User: The target is glyoxalase: MSAAGPYDHIDLRVREVAPLRPFYDALMFALGLQTVVAPEGERSYYSNRRDQPFFGLTEDPGHVPNSSRVAFGAATRDDVDRVAWAVRRAGAHKLEGPEVCTDYRQPYYAAFFEDAEGNRFEVCCRH
The starting minibinder is: MTLNELIEKLNKKGFTGPSAEELRKEIKKLVAVYLKEKKNLTEIDRENFKTALGVMLDFLKEAEKEEKEKQ

Co-folded model of the target and the binder:
Amino acid sequence: MSAAGPYDHIDLRVREVAPLRPFYDALMFALGLQTVVAPEGERSYYSNRRDQPFFGLTEDPGHVPNSSRVAFGAATRDDVDRVAWAVRRAGAHKLEGPEVCTDYRQPYYAAFFEDAEGNRFEVCCRH
Amino acid sequence: MTLNELIEKLNKKGFTGPSAEELRKEIKKLVAVYLKEKKNLTEIDRENFKTALGVMLDFLKEAEKEEKEKQ
């Protein structure tokens, strides 16, 4: 199943992992990446099979967020709503949506948000 | 229902706007299923339970705070 597309995983740098744990745990739980491996200075999220690492955090005190954005795909608009709800409760910053995004090729339904350090994310549904 | 089936359901369930009461109910159910299956769980299953419980407890804390502020 590794031939589904070009993207395999993200290794994201954050300044401090511990304060961001509630945000990333909630985000990744809502995305179905609930299996956690967390050695010192790292926190990695996998599916319940653990045969496909998907999203990892590595602590880097020198990290400076930039304008890059990671967009997660969602199969349904209800999935977008669920992710947005979860991150709002878990301390997301600058949460926008969920809403139909008229500036994009339709259909496009998405929410945009950041972690507390300013790392930028999106969850979107093209149905 | 097995522990893994419940966790998958919670992952996909629309949690848009649950009350603290609804969260307490789901947390109690999660714990009850865990305790029933505890001896048969893999290490991965136990970690999945810890993550699910932690997320639900974080949500409960926020829901209780919001409801208290409405009083």
């Amino acid at each position: 199943m590794s031939a589904a597309g070009p993207y395999d995983h993200i290794d994201l740098r954050v300044r401090e992992v511990a304060p961001l744990r509630p945000f990333y745990d909630a985000l990744m739980f809502a995305l179905g990446l609930q299996t956690v491996v967390a050695p010192e200075g790292e926190r990695s999220y996998y599916s319940n099979r653990r045969d496909q690492p998907f999203f990892g955090l590595t602590e880097d005190p020198g990290h400076v967020p930039n304008s890059s954005r990671v967009a997660f795909g969602a199969a349904t608009r209800d999935d977008v709503d669920r992710v947005a709800w979860a991150v709002r409760r878990a301390g997301a910053h600058k949460l926008e949506g969920p809403e139909v995004c008229t500036d994009y090729r339709q259909p496009y339904y998405a929410a945009f948000f950041e972690d507390a350090e300013g790392n930028r994310f999106e969850v979107c549904c093209r149905h | 229902m097995t522990l893994n089936e419940l966790i998958e359901k919670l992952n996909k369930k629309g949690f848009t706007g649950p009350s603290a009461e609804e969260l307490r109910k789901e947390i109690k159910k999660l714990v009850a299923v865990y305790l029933k299956e505890k001896k048969n769980l893999t290490e991965i299953d136990r970690e999945n339970f810890k993550t699910a419980l932690g997320v639900m407890l974080d949500f409960l804390k926020e829901a209780e705070k919001e409801e208290k502020e409405k009083q």

Advisor: Every structure and binding outcome discussed here is a computed prediction, not a measurement.

User: Binder Leu10 rests against target Phe29, and binder Ala63 grazes target Arg89. With leucine 10 to tyrosine and alanine 63 to threonine, would binding get stronger?

Advisor: No, predicted binding stays about the same, so the starting design stands. Tyr10 still meets target Phe29, and Thr63 only brushes target Trp85 and Arg89, apparently adding little.

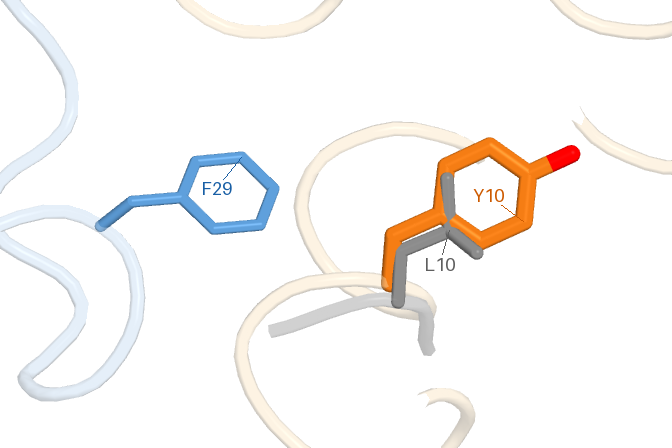
Leucine 10 to tyrosine beside target Phe29, with the old side chain gray, the new one orange and target residues blue. Only one of the repeated predictions is pictured each time, with dashes for its possible hydrogen bonds; the description keeps to bonds found in a majority of the models.

User: Binder Ile44 contacts target Arg50, and binder Val55 sits against target Asp25, Ala26 and Phe29. Are isoleucine 44 to glutamate and valine 55 to threonine beneficial?

Advisor: No, the pair is predicted to be highly detrimental, with no reliable bound arrangement. Both edits make nonpolar contacts more polar, and this candidate cannot separate their effects.

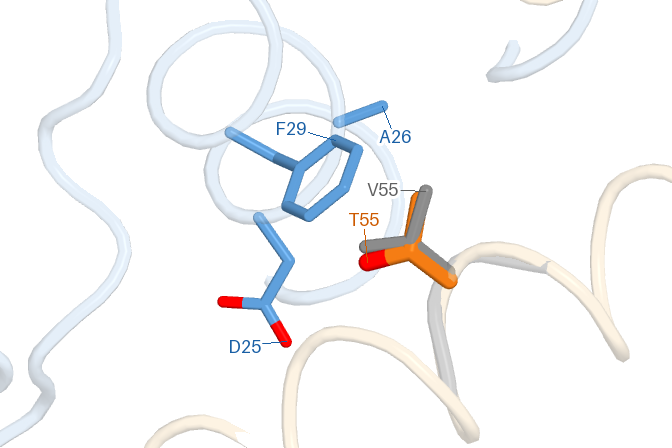
Valine 55 to threonine, overlaid on the earlier pose, with target Asp25, Ala26 and Phe29.

User: Binder Thr16 touches target Trp85, and binder Asp58 forms a salt bridge with target Arg21. Should we expect improvement from threonine 16 to isoleucine and aspartate 58 to threonine?

Advisor: Yes, improvement is expected, and both edits carry forward. Ile16 contacts target Asp81 and Trp85, while Thr58 meets target Ala90. Extra packing may outweigh the lost bridge, though neither edit can be credited alone.

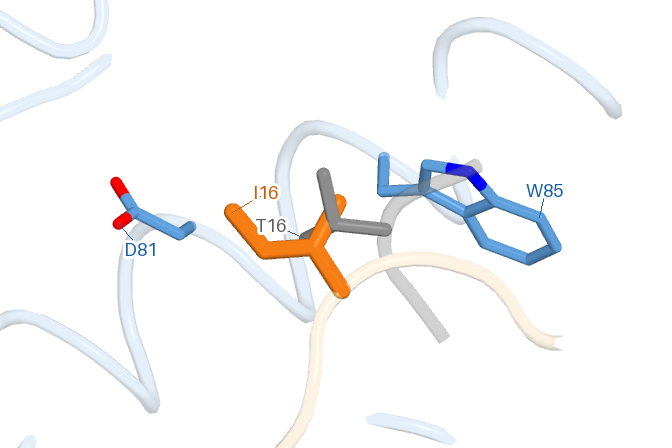
Threonine 16 to isoleucine, with target Asp81 and Trp85.

User: Binder Ile7 now grazes target Phe29 and Gln34, and binder Glu62 leans on target Arg89. Should I expect isoleucine 7 to glutamine and glutamate 62 to aspartate to boost binding?

Advisor: No, expect a decline. The binder shifts, Gln7 only skims the surface around target Phe29, and binder Asn11 loses its packing on that ring. Asp62 gains a salt bridge to target Arg89, apparently too little compensation.

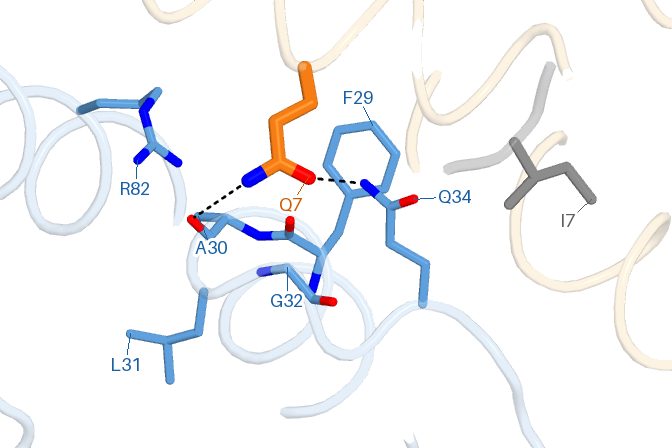
Isoleucine 7 to glutamine, with the old binder overlaid on the new pose, near target Phe29, Gln34 and Arg82.

User: Binder Ala52 contacts target Phe29, and binder Glu66 forms a salt bridge with target Arg89. With alanine 52 to glutamate and glutamate 66 to arginine, does the candidate bind less well than the best design so far?

Advisor: Yes, far less well in the prediction, which finds no dependable placement. A charge against target Phe29, repulsion from target Arg89, or both could be responsible.

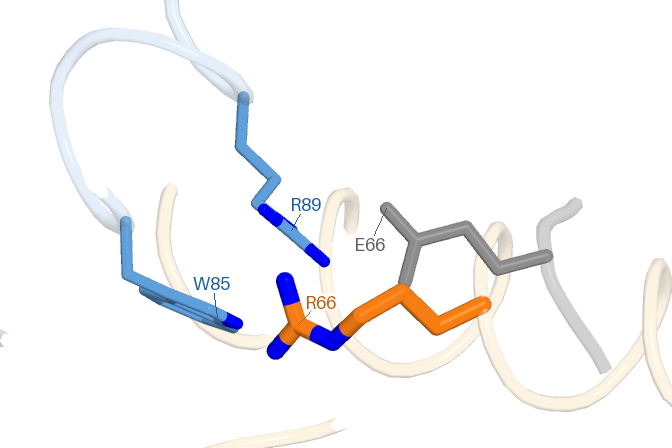
Glutamate 66 to arginine, overlaid on the earlier pose, with target Trp85 and Arg89.

User: Binder Lys25 has no lasting target contact, and binder Thr58 meets target Ala90. Rate lysine 25 to glutamate with threonine 58 to isoleucine as positive, negative or null for affinity.

Advisor: Null, by prediction, so neither is kept. Glu25 stays off the target. Ile58 adds target Pro22 to its contacts without evident benefit.

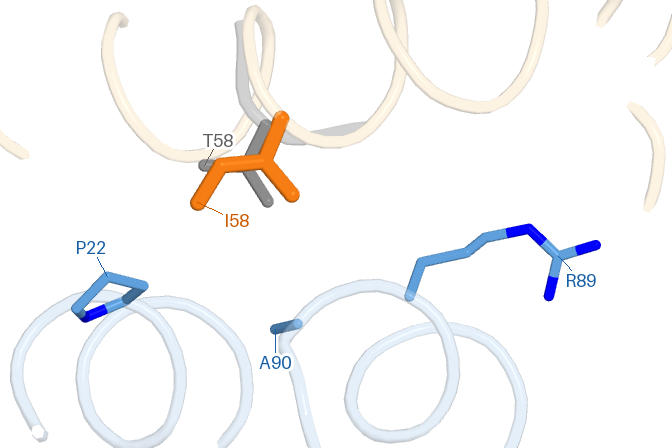
Threonine 58 to isoleucine, with target Pro22, Arg89 and Ala90.

User: Val55, on the binder's third helix, nestles against target Asp25, Ala26 and Phe29. Would valine 55 to phenylalanine strengthen binding?

Advisor: No, modelled binding weakens sharply, and no convincing complex forms. The ring is probably too bulky for a spot that suits a compact nonpolar side chain.

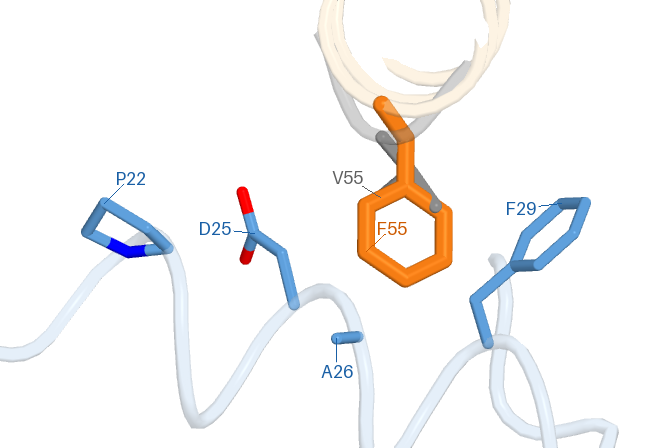
Valine 55 to phenylalanine, with target Pro22, Asp25, Ala26 and Phe29.

User: Against those same three target residues, can valine 55 to arginine be regarded as beneficial?

Advisor: No, it is predicted to be detrimental. The binder docks differently, with Arg55 against target Asp81 and Pro98, hydrogen bonding to the proline's backbone. The original site presumably cannot accommodate a long, charged side chain.

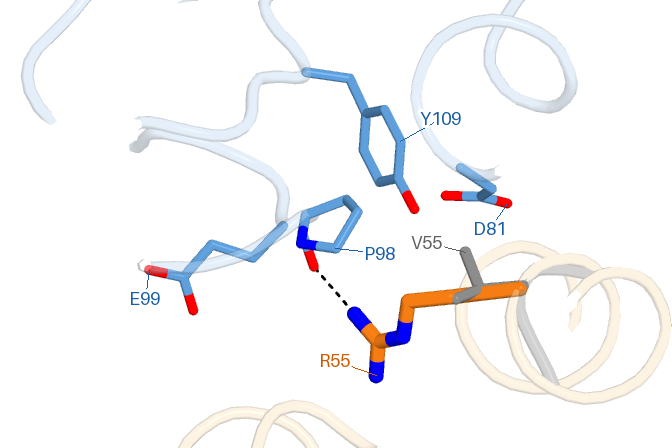
Valine 55 to arginine, with the old binder overlaid on the new pose, near target Asp81 and Pro98.

User: Glu8, on the binder's first helix, currently has no stable target contact. Should glutamate 8 to leucine improve the binder?

Advisor: No, expect no meaningful change, so Glu8 stays. Leu8 just reaches target Gln34, probably burying too little surface to matter.

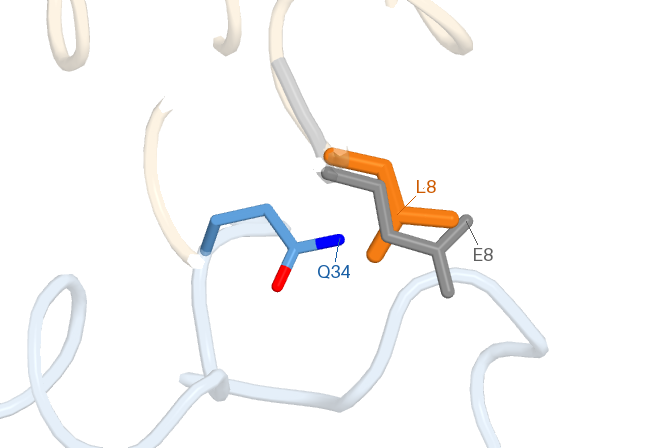
Glutamate 8 to leucine, with target Gln34.

User: Should I expect a boost from valine 55 to tryptophan and glutamate 66 to aspartate? The valine contacts target Asp25, Ala26 and Phe29, and the glutamate pairs with target Arg89.

Advisor: No, expect a steep decline, with no trustworthy docking. Crowding by tryptophan would match the phenylalanine result, though the shorter acid may contribute.

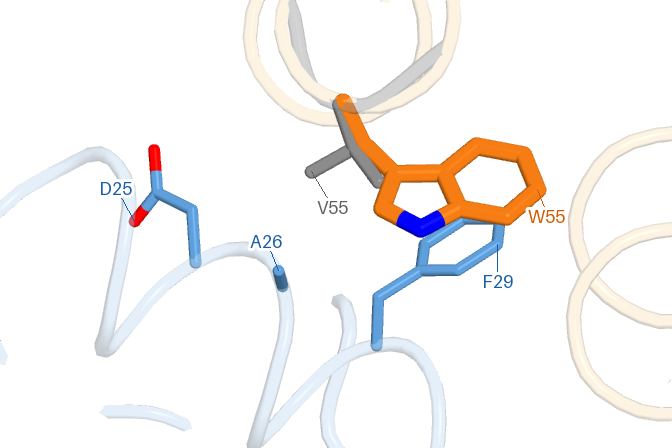
Valine 55 to tryptophan, overlaid on the earlier pose, with target Asp25, Ala26 and Phe29.

User: Binder Glu8 lacks a steady partner, and binder Ile44 now only brushes target Thr35. With glutamate 8 to glutamine and isoleucine 44 to alanine, does the candidate bind less well?

Advisor: No, it is predicted to bind about as well, and neither edit is kept. Neither new residue holds a target contact, suggesting both positions are peripheral.

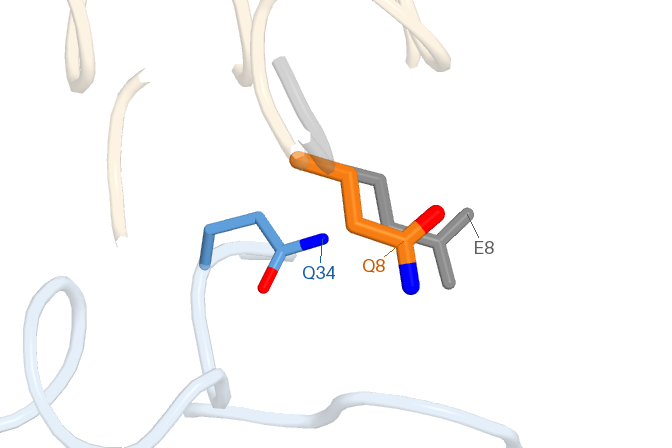
Glutamate 8 to glutamine, with target Gln34.

User: Binder Asn11 touches target Phe29 and hydrogen bonds to target Gln34 and, through its own backbone, target Arg82. Rate asparagine 11 to glutamine for affinity.

Advisor: Positive, by prediction, making this the best design so far. Gln11 keeps those contacts, packs against target Gln34 and adds a hydrogen bond to target Phe29's backbone. Its extra methylene probably supplies the reach.

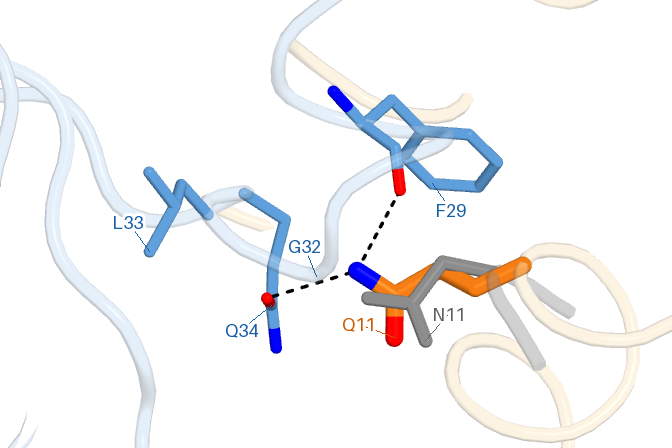
Asparagine 11 to glutamine, with target Phe29 and Gln34.

User: Leu23, on the binder's second helix, lightly touches target Arg89. Would leucine 23 to valine strengthen binding?

Advisor: No, computed binding stays about the same, and Leu23 remains. The shorter Val23 loses that contact, which likely matters little.

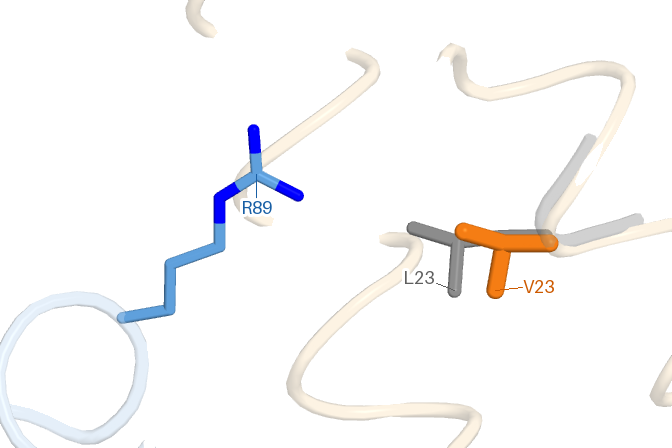
Leucine 23 to valine, with target Arg89.

User: Binder Gln11 hydrogen bonds with target Phe29, Gln34 and Arg82, and binder Glu62 lies against target Arg89. Are glutamine 11 to asparagine and glutamate 62 to tryptophan beneficial?

Advisor: No, they are strongly detrimental in the prediction. Asn11 loses the hydrogen bonds to target Phe29 and Arg82, while Trp62 contacts target Arg89 and bonds to its backbone. Undoing the earlier gain probably hurts, and removing an acid beside that arginine may too.

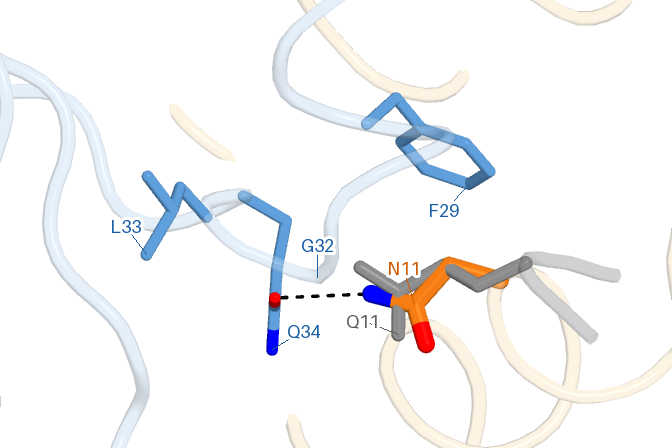
Glutamine 11 to asparagine, with target Phe29 and Gln34.

User: Binder loop residue Pro18 rests on target Trp85, its backbone hydrogen bonding to target Arg89, which binder Ala63 grazes. Should we expect improvement from proline 18 to isoleucine and alanine 63 to isoleucine?

Advisor: Yes, a large improvement is expected, and both carry forward. Ile63 packs against target Trp85, which Ile18 only brushes. Elsewhere, binder Ile16 gains target Arg82 and binder Thr51 gains target Asp25, while binder Gln11 loses its bond to target Phe29. Better nonpolar cover of the tryptophan may explain the gain, but neither edit is isolated.

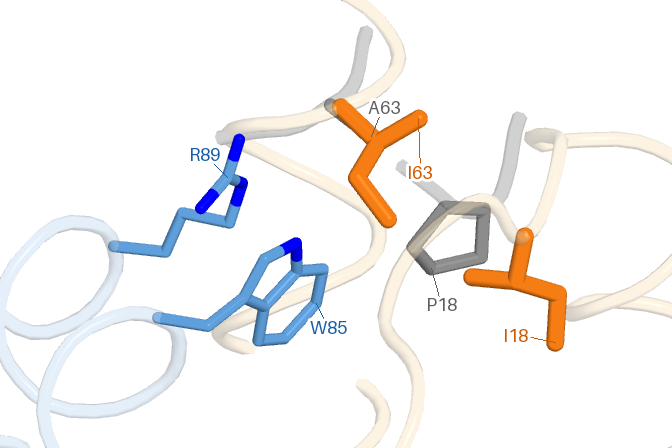
Proline 18 to isoleucine and alanine 63 to isoleucine, with target Trp85 and Arg89.

User: Binder Ile44 skims target Thr35. Should I expect isoleucine 44 to glutamate to boost binding?

Advisor: No, expect no real change, so Ile44 stays. Glu44 settles against target Thr35. This tolerance suggests that valine 55 to threonine drove the earlier paired decline, although the surrounding design differs.

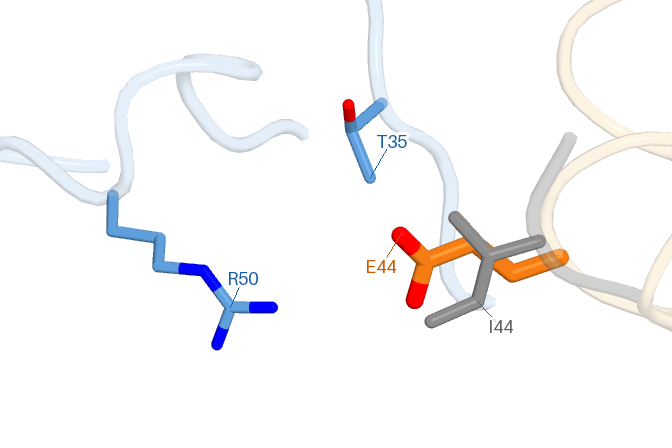
Isoleucine 44 to glutamate, with target Thr35 and Arg50.

User: Binder Gln11 now contacts target Phe29 and Gly32, and binder Phe59 contacts target Ala26, Trp85, Ala86 and Arg89. With glutamine 11 to arginine and phenylalanine 59 to tryptophan, does the candidate bind less well?

Advisor: No, about as well in the prediction, and neither is kept. Trp59 adds target Phe29 and a hydrogen bond to target Ala86's backbone. Arg11 retains the packing and bonds through its backbone to target Arg82, but the neighboring positive charges may offset any gain.

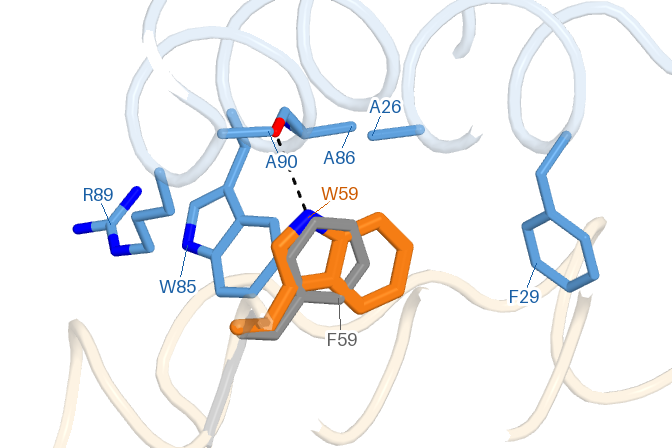
Phenylalanine 59 to tryptophan, with target Ala26, Phe29, Trp85, Ala86 and Arg89.

User: Binder Gln11 meets target Phe29 and Gly32, and binder Phe15 lies on target Trp85. Rate glutamine 11 to histidine with phenylalanine 15 to valine for affinity.

Advisor: Negative, by prediction. His11 and Val15 keep those partners, so the contacts offer no clear explanation. Valine may cover the tryptophan less fully, but either edit could be responsible.

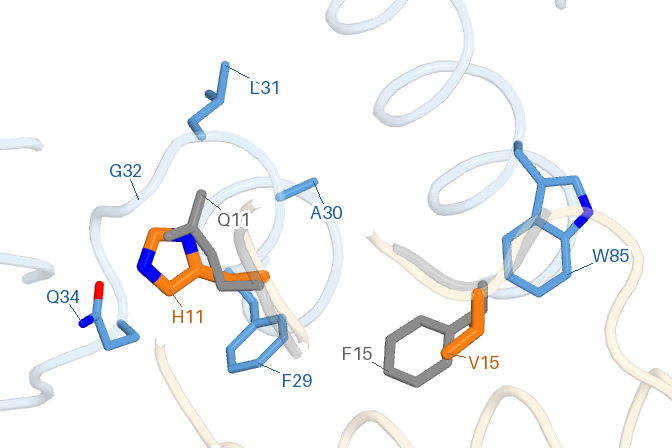
Glutamine 11 to histidine and phenylalanine 15 to valine, with target Phe29, Gly32 and Trp85.

User: Which design is best overall, and what does this target want?

Advisor: The best design, predicted to bind far better than the start, carries Gln11, Ile16, Ile18, Thr58 and Ile63: MTLNELIEKLQKKGFIGISAEELRKEIKKLVAVYLKEKKNLTEIDRENFKTALGVMLTFLKEIEKEEKEKQ

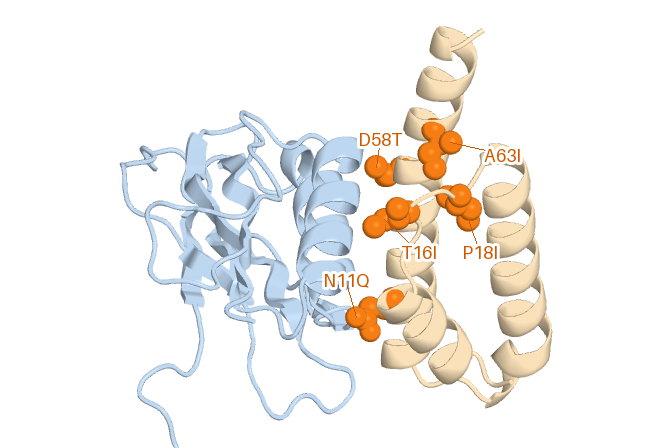
The final complex, with the target pale blue, the binder pale orange and side chains that differ from the start as orange spheres.

The predictions favor nonpolar packing around two target rings. Binder Phe15, Ile16, Phe59 and Ile63 surround target Trp85, while binder Ile7, Gln11 and Val55 meet target Phe29. On the binder, position 55 prefers compact, nonpolar valine, position 11 prefers glutamine to asparagine, and position 59 suits a large aromatic. Binder Glu62 and Glu66 complement target Arg89, and binder Asn48 hydrogen bonds to target Thr35.

The predictions discourage bulk or charge at binder position 55. Less certainly, because those edits come in pairs, they discourage threonine there, an acid at 52 and a positive charge at 66. The substitutions tried at binder positions 8, 23, 25 and 44 appear to offer little.